Redesigning a minibinder for the flagellar repressor FlbT

The target was the flagellar biosynthesis repressor FlbT from Hyphomicrobiales.

Target sequence: MRLSLRAGERVYVNGAVLRVDRKVSLELLNDATFLLETHVLQAEAATTPLRQLYFAVQTILMEPANADDARTLCRSLQAGILATVTDPDIAEGVVGAGQLVETGRLIEALKLIRGLYPAEAALMAPAPQAGAVIPELTISSVESPVHPA

Starting minibinder: NERAKRLRVLIKFLLLPLKGLVELIKFKAKSKKLKRKADYYEKKYEKIKKKFEKVDEDDEEKLKEIIKELKEALKEAFAALKEAVKEKAEAQ

The two are predicted to dock like this:
Amino acid sequence: MRLSLRAGERVYVNGAVLRVDRKVSLELLNDATFLLETHVLQAEAATTPLRQLYFAVQTILMEPANADDARTLCRSLQAGILATVTDPDIAEGVVGAGQLVETGRLIEALKLIRGLYPAEAALMAPAPQAGAVIPELTISSVESPVHPA
Amino acid sequence: NERAKRLRVLIKFLLLPLKGLVELIKFKAKSKKLKRKADYYEKKYEKIKKKFEKVDEDDEEKLKEIIKELKEALKEAFAALKEAVKEKAEAQ
Repeated sequence: MRLSLRAGERVYVNGAVLRVDRKVSLELLNDATFLLETHVLQAEAATTPLRQLYFAVQTILMEPANADDARTLCRSLQAGILATVTDPDIAEGVVGAGQLVETGRLIEALKLIRGLYPAEAALMAPAPQAGAVIPELTISSVESPVHPA
Repeated sequence: NERAKRLRVLIKFLLLPLKGLVELIKFKAKSKKLKRKADYYEKKYEKIKKKFEKVDEDDEEKLKEIIKELKEALKEAFAALKEAVKEKAEAQ
């Protein structure tokens, strides 16, 4: 598997956070757990509840010195989502992500949360879903549309 | 009243990310200025939440007013989060 990284981009590989100072191409010669810069959520893009949860889980992985505080943040965000959201797929997914975090399976938790983004977007769409959080209602605060999955 | 029900659900969904922004700002903030901003938005969140809890279920005018307050609070809190992220990056 080949990875292409631009100057200044980061990758998490097997417990190490690497940053390249130049454009590089890497080949993984065996299986490894990794998180690409394209899947790294910037804090200013944490504009929805699930993206906020994603950011907290990502911080546990990428900032070991802050991991305990990030776990506390993760539990607080999870509790808020579960107390508010009625969508069963989102609720089940958030519970599952929390279980993965508690057992140290952080990359799997991140993938699971990303998989819930379409369901969250459906709740936030302006069209026919009553009660959805509508991006237009938060548009005055959105200058950085979320691009990372 | 179906319109009031929609407004109430929307308020719940706006309160959730506002709370999350407060917690994110607290997590990122290194300066006293940004920590004071987090405290300010936390108090604002609690005030709006209490206002929502006391509003008559079918008072559409008050519900719309709460939504307006929430939109403004979200805009301001998000700007504060952007500031906190920039401040951390400069400290590195």

All structures and outcomes here were computed, and none was confirmed by experiment.

Mutant 1. The first replacement was phenylalanine 13 to methionine, in the binder's first helix, where the ring only grazed the target's Val85. The target was predicted to find this mutant a tighter partner. Met13 nestled against Val85 and also reached the target's Leu123, probably because a flexible chain fitted this greasy patch better than a rigid ring. The mutant became the parent, the design on which the next replacements were made.

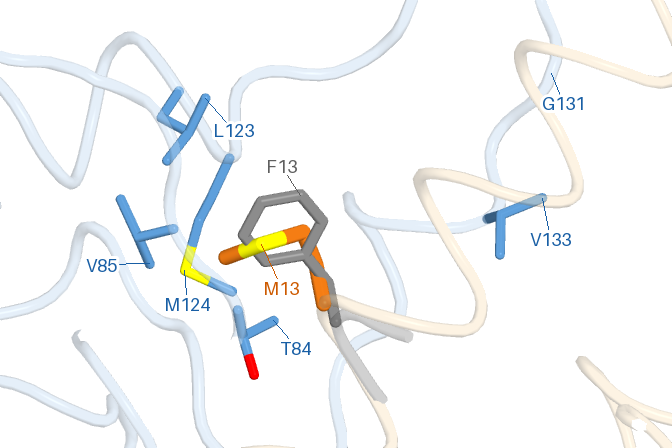
Phenylalanine 13 to methionine near the target's Val85 and Leu123, with the old side chain gray, the new one orange and target residues blue. These views use one predicted model apiece and draw its polar contacts as dashes; the text follows the consensus of the predictions, so the two can differ.

Mutant 2. Glutamate 23 to methionine was paired with leucine 74 to glutamine. Glu23, in the first helix, had hydrogen-bonded to the target's Ser76, while Leu74, in the third, had no lasting contact. The mutant was expected to bind about the same, and the parent stayed. Met23 leaned on the target's Leu77 and Gln74 brushed its Thr47, so new packing may have offset the lost hydrogen bond.

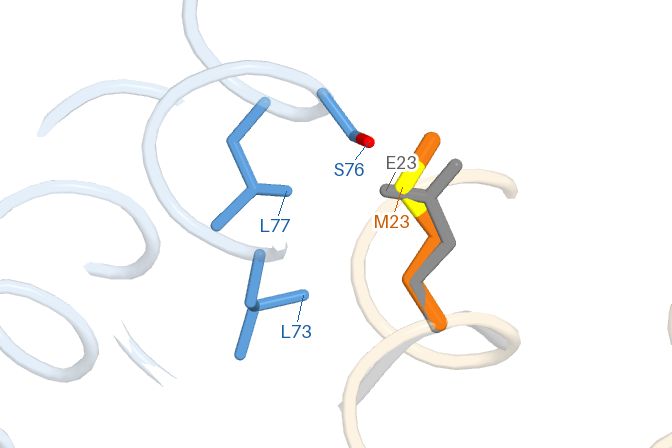
Glutamate 23 to methionine, with the target's Leu73, Ser76 and Leu77.

Mutant 3. Glutamate 23 to lysine came with lysine 28 to histidine. Besides Glu23's bond to Ser76, this involved Lys28's packing on the target's Phe55 and its salt bridge to Glu63. Applied to the parent, the pair favored predicted binding. Lys23 lay against Ser76 and hydrogen-bonded to both its side chain and its backbone. His28 kept Phe55 but gave up the salt bridge, and the binder's Val85 also reached Phe55. The fuller grip on Ser76 may have helped, though neither replacement was tested alone. Both were carried forward.

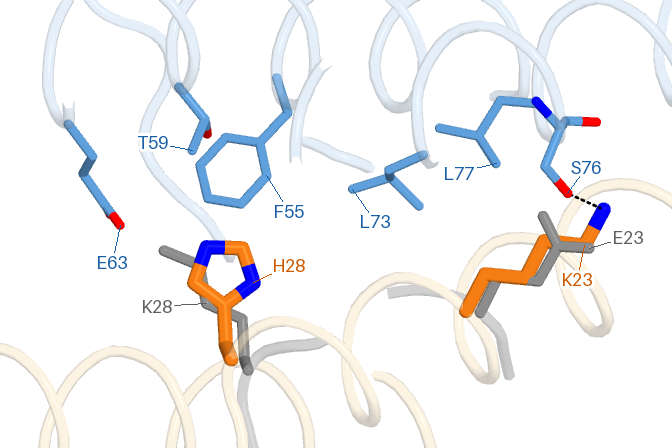
Glutamate 23 to lysine and lysine 28 to histidine, with the target's Phe55, Glu63 and Ser76.

Mutant 4. Lysine 71 to asparagine altered a third-helix residue that rested against Glu136, near the target's C-terminus. For modelled binding, the replacement was detrimental. Asn71 hardly reached Glu136, suggesting that lysine's length or positive charge had suited this acidic neighbor.

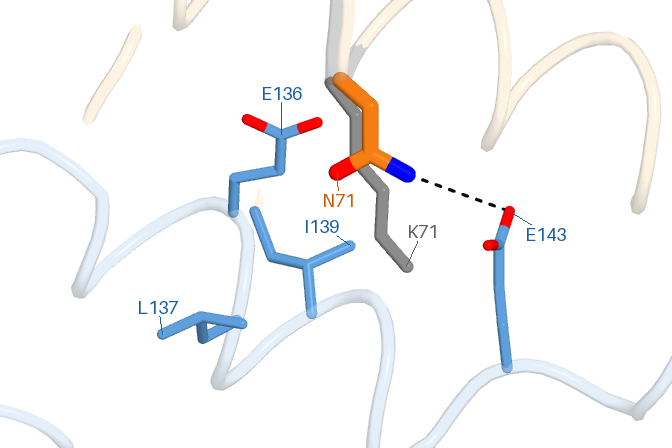
Lysine 71 to asparagine beside the target's Glu136 and Leu137.

Mutant 5. Leucine 16 to tyrosine changed a first-helix residue seated among the target's Pro49, Gly80, Ile81 and Thr84. With it applied, predicted binding went down sharply. The binder could no longer be placed reliably on the target. A large ring with a hydroxyl probably had no room in this mostly nonpolar pocket.

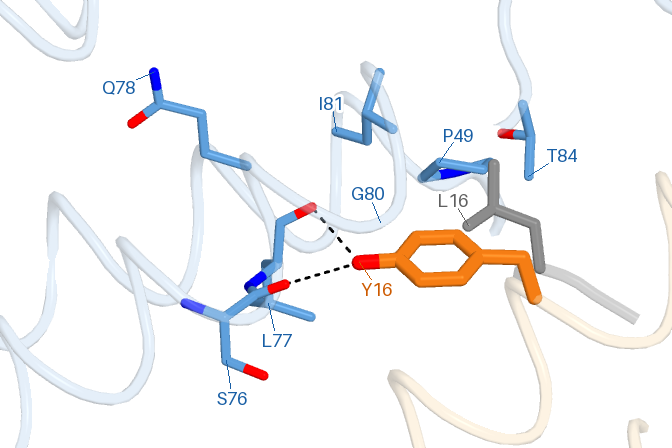
Leucine 16 to tyrosine, with the target's Pro49, Gly80, Ile81 and Thr84.

Mutant 6. Leucine 16 to serine put a small polar residue into the same pocket. The target was predicted to find this a far looser partner. Ser16 only skimmed the target's Pro49, Gln52 and Thr84, and the binder's Met13 lost its hold on the target's Val85. The pocket apparently needed filling as well as protection from crowding.

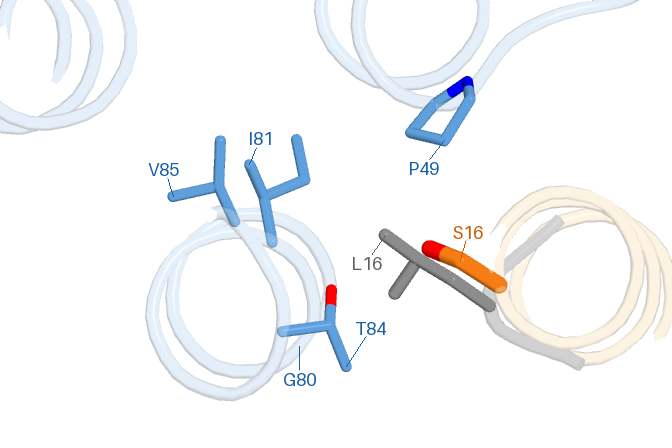
Leucine 16 to serine among the target's Pro49, Ile81, Thr84 and Val85.

Mutant 7. Lysine 71 to leucine swapped the residue lying on the target's Glu136 for a hydrophobic one. With it in place, the binder was expected to bind worse. Leu71 found no stable contact. Like asparagine, it was shorter than lysine and uncharged, and either difference could have mattered.

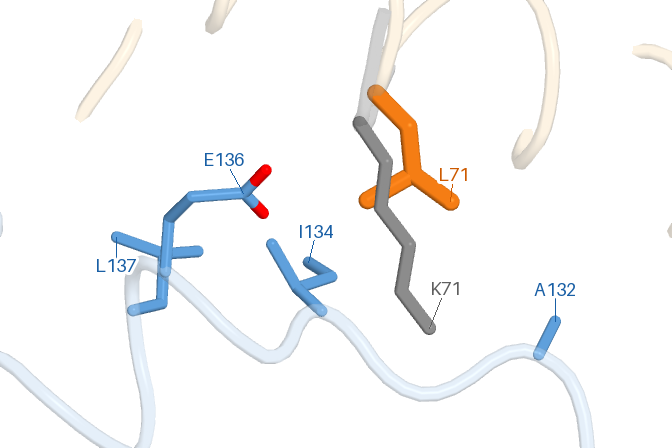
Lysine 71 to leucine near the target's Ile134 and Glu136.

Mutant 8. Arginine 6 to glutamine was combined with leucine 16 to lysine, both in the first helix. Arg6 had just brushed the target's Pro128, whereas Leu16 filled the pocket by Pro49 and Ile81. Together they strongly disfavored predicted binding, and no dependable pose emerged. Burying a charge at position 16 was the likelier cause, although Gln6 could not be ruled out.

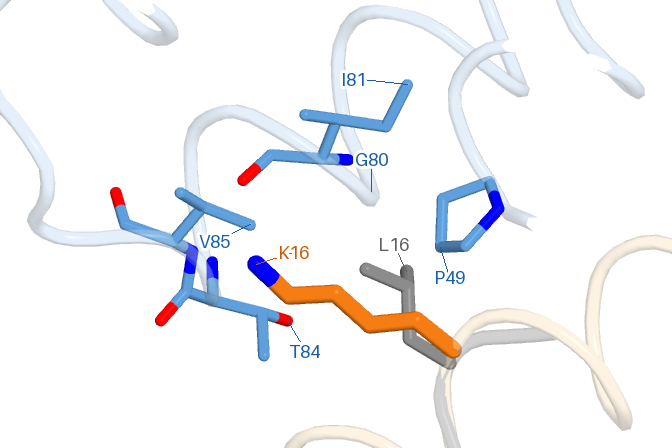
Leucine 16 to lysine, laid onto the parent's pose, with the target's Pro49, Gly80, Ile81 and Thr84.

Mutant 9. Valine 9 to tryptophan accompanied leucine 16 to valine. Val9, also in the first helix, had no consistent target contact, and Leu16 sat in its pocket. For computed binding, the pair was highly detrimental, leaving the binder's placement uncertain. Valine may have been too short for the pocket, tryptophan too bulky for its site, or both.

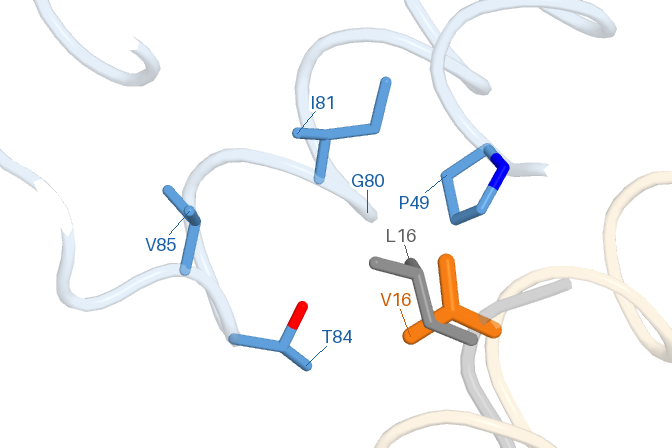
Leucine 16 to valine, with the target's Pro49, Ile81, Thr84 and Val85.

Mutant 10. Arginine 6 to glutamate and lysine 71 to tyrosine altered the light touch on the target's Pro128 and the packing on its Glu136. With both applied, predicted binding went down. Glu6 made no lasting contact, and Tyr71 settled on the target's Ile134 instead. This fitted a preference for lysine at 71, though the charge reversal at 6 may have contributed.

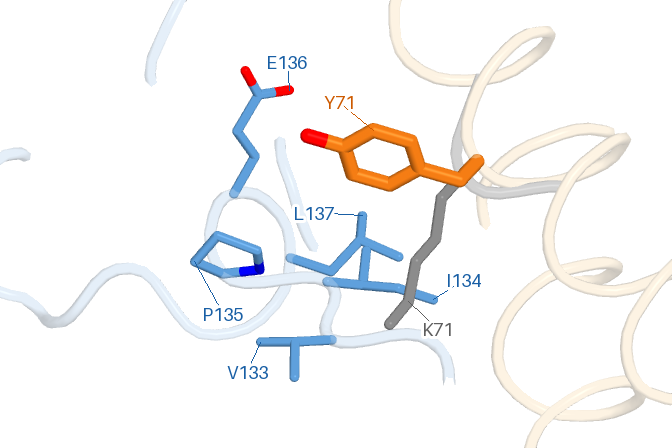
Lysine 71 to tyrosine near the target's Ile134, Pro135 and Glu136.

Mutant 11. Leucine 14 to methionine came with leucine 24 to valine, both in the first helix. Leu14 had rested on the target's Leu137, and Leu24 on its Gln52 and Phe55. The target was predicted to find the mutant a much looser partner, and no trustworthy complex formed in the model. Valine is shorter and less comfortable in a helix, so it may have undermined the packing on Phe55, but the effect of Met14 could not be separated out.

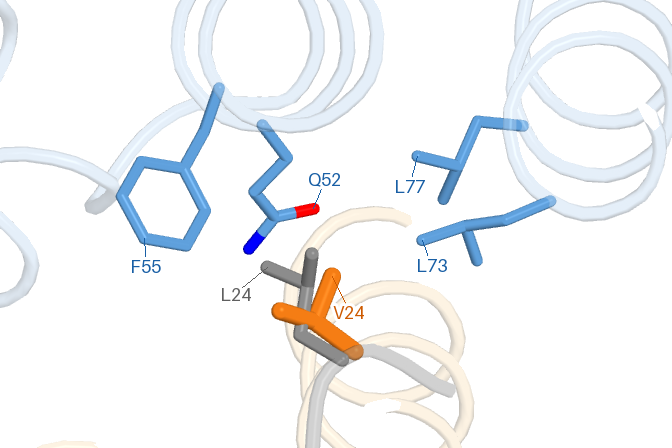
Leucine 24 to valine, with the target's Gln52, Phe55, Leu73 and Leu77.

Mutant 12. Lysine 88 to valine changed a residue late in the third helix that formed a salt bridge with the target's Glu63. With it in place, the binder was expected to bind worse. Val88 made no regular contact, and the binder's Leu24 slipped off the target's Phe55. With Lys28 already gone, Lys88 had supplied the remaining bridge to Glu63, which probably anchored this end of the interface.

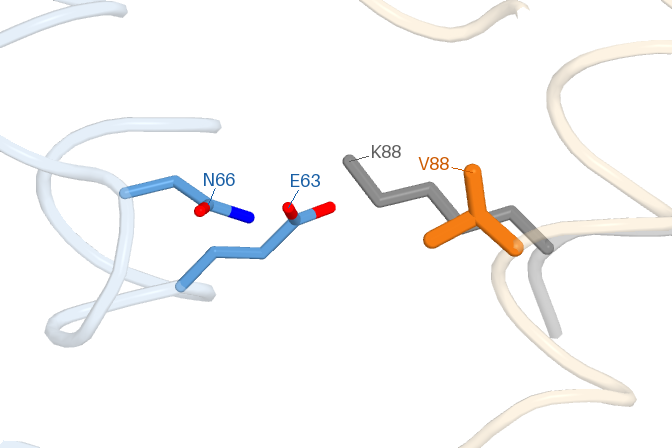
Lysine 88 to valine beside the target's Glu63 and Asn66.

Mutant 13. Leucine 16 to tyrosine returned, now with leucine 24 to glycine, altering both the pocket residue and the one lying on the target's Gln52 and Phe55. Applied to the parent, the pair heavily disfavored predicted binding and gave no reliable pose. Tyr16 had done as much alone, so this revealed little about glycine, beyond its offering no rescue.

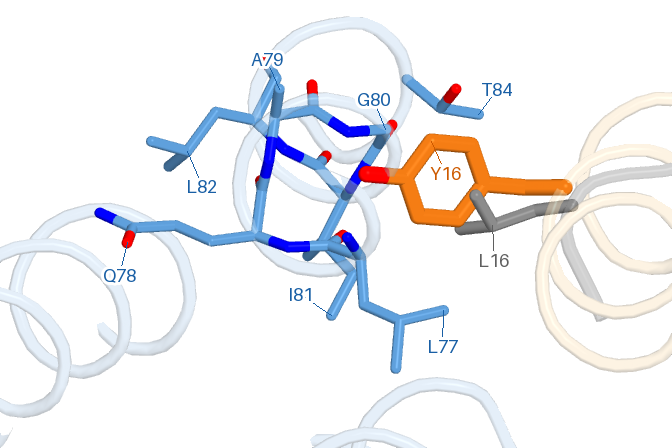
Leucine 16 to tyrosine, laid onto the parent's pose, with the target's Leu77, Gly80, Ile81 and Thr84.

Mutant 14. Proline 17 to alanine changed a first-helix residue that packed on the target's Pro49 and made a backbone hydrogen bond to its Gln52. For modelled binding, the replacement was beneficial. Ala17 kept both contacts, and the gains came earlier in the helix: the binder's Val9, Leu10 and Met13 now met the target's Leu123, Met124 and Pro49, respectively. Proline interrupts a helix's hydrogen bonding, so removing it may have let this stretch lie closer. The mutant became the parent.

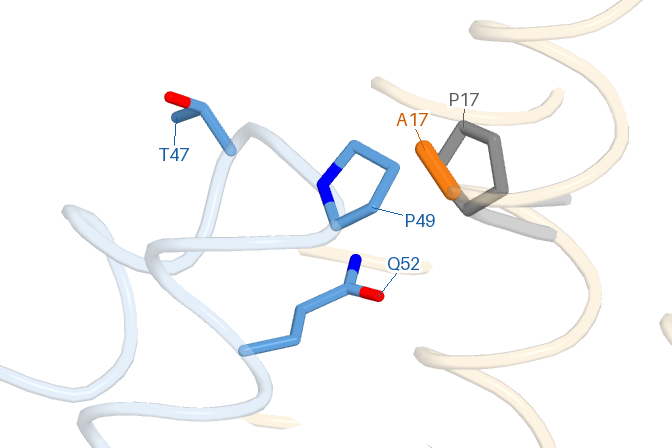
Proline 17 to alanine, with the target's Thr47, Pro49 and Gln52.

Mutant 15. Valine 9 to phenylalanine enlarged a residue that now rested on the target's Leu123. With it applied, predicted binding went down. Phe9 still touched Leu123 but gained no other partner, while the binder's Met13 lost the target's Glu120. The ring may have propped the helix away from the surface.

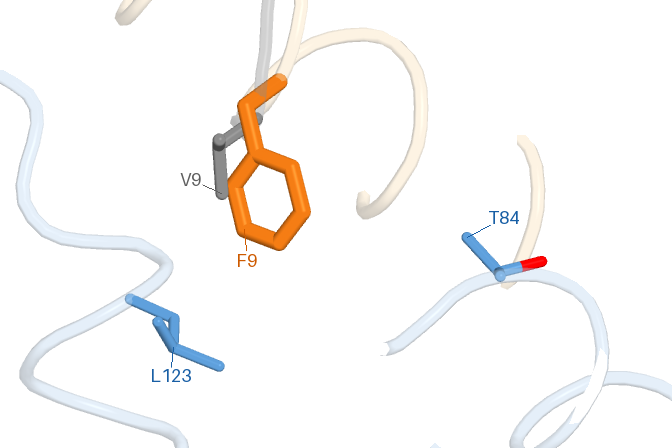
Valine 9 to phenylalanine near the target's Thr84 and Leu123.

Mutant 16. Phenylalanine 78 to alanine removed a third-helix ring that lay on the target's Ala46 and Thr47. The target was predicted to find this an essentially unchanged partner, and the parent stayed. The pose shifted, bringing Ala78 against the target's Glu44, while the binder's Leu21 and Val85 lost the target's Gln52 and Ala43, respectively. The contacts did not explain why this cost so little.

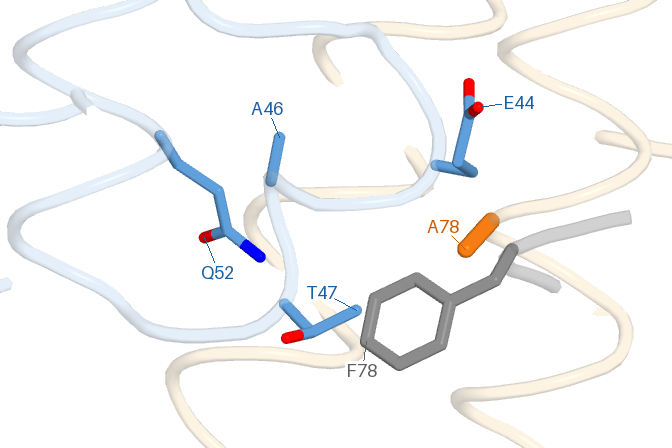
Phenylalanine 78 to alanine, with the target's Glu44, Ala46 and Thr47.

Mutant 17. Leucine 16 to isoleucine was joined by histidine 28 to isoleucine, changing the pocket residue and one packed on the target's Phe55. The mutant was expected to bind about the same and was not kept. Ile16 held the target's Pro49, Ile81 and Thr84, trading Gly80 for Val85, and Ile28 stayed on Phe55. Elsewhere, some contacts were lost and others formed, including one from the binder's Lys12 to the target's Thr84. Isoleucine probably sufficed in the pocket because it matched leucine in size and greasiness.

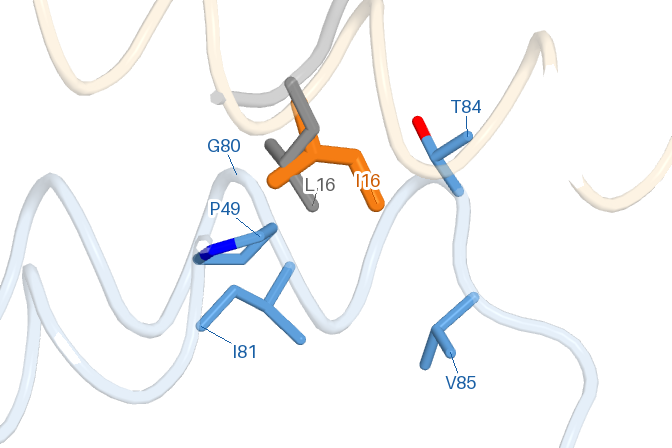
Leucine 16 to isoleucine, with the target's Pro49, Ile81, Thr84 and Val85.

Mutant 18. Leucine 24 to arginine came with phenylalanine 78 to methionine. Leu24 had covered the target's Gln52 and Phe55, and Phe78 its Ala46 and Thr47. Applied to the parent, the pair strongly disfavored predicted binding. Arg24 left Phe55, hydrogen-bonded to the backbone of the target's Ala43 and Ala46, and packed on Ala46, Gln52 and Leu73. Met78 lay on the target's Glu44 and Thr47. The binder's Val85 lost the target's Ala43 and Phe55, and its Leu21 lost Gln52. Since position 78 had tolerated alanine, arginine was the likelier cause, its new bonds seemingly failing to repay the lost hydrophobic packing.

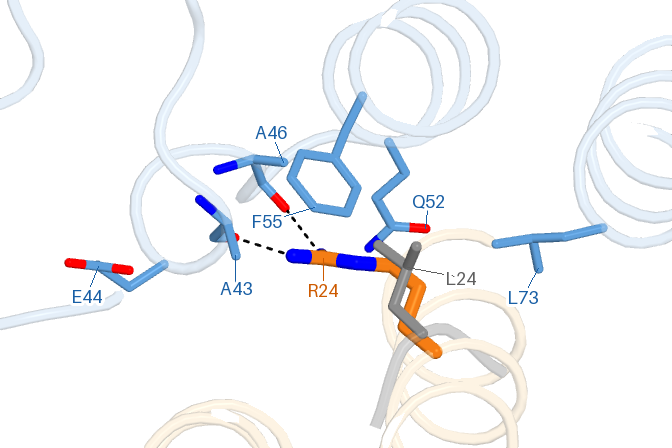
Leucine 24 to arginine, with the target's Ala43, Ala46, Gln52 and Phe55.

The best design was mutant 14, carrying Met13, Ala17, Lys23 and His28. It had a confidently modelled interface and was predicted to bind far better than the starting design.

Final sequence: NERAKRLRVLIKMLLLALKGLVKLIKFHAKSKKLKRKADYYEKKYEKIKKKFEKVDEDDEEKLKEIIKELKEALKEAFAALKEAVKEKAEAQ

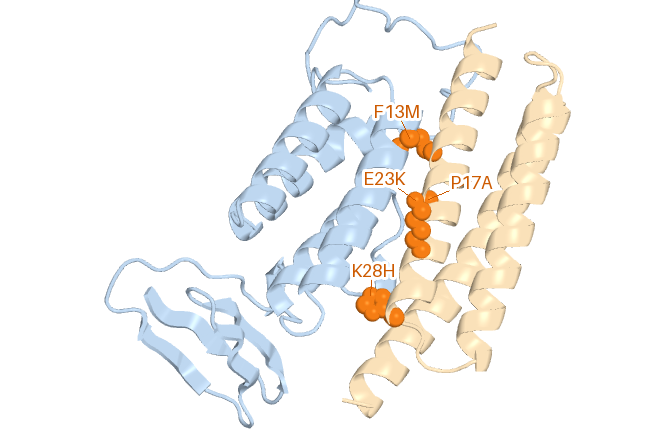
The final complex, with the target pale blue, the binder pale orange and the side chains that differ from the start as orange spheres.

The predictions favored a binder whose first helix carried most of the interface through well-fitted hydrophobic side chains. Position 16 was especially sensitive, needing leucine, or perhaps isoleucine, in the target's pocket of Pro49, Gly80, Ile81 and Thr84. Nearby, the models preferred methionine at 13, alanine over proline at 17 and a compact valine at 9, which together with Leu10 covered the target's Pro49, Leu123 and Met124. The target's Phe55 was met by the binder's Leu24, His28 and Val85. The binder's Phe27 lay on the target's Thr59, Asp69, Ala70 and Leu73, but was never varied.

Among polar residues, the predictions favored lysine at 88 for the target's Glu63, and lysine at 23 for its Ser76, the latter tested only alongside His28. Lysine also fared best at 71, although it was not among the final design's firm contacts, while the ring at 78 appeared dispensable. The choices to avoid, by these predictions, were small, aromatic or charged residues at 16, large rings at 9 and, judging only from double mutants, shortened or charged side chains at 24.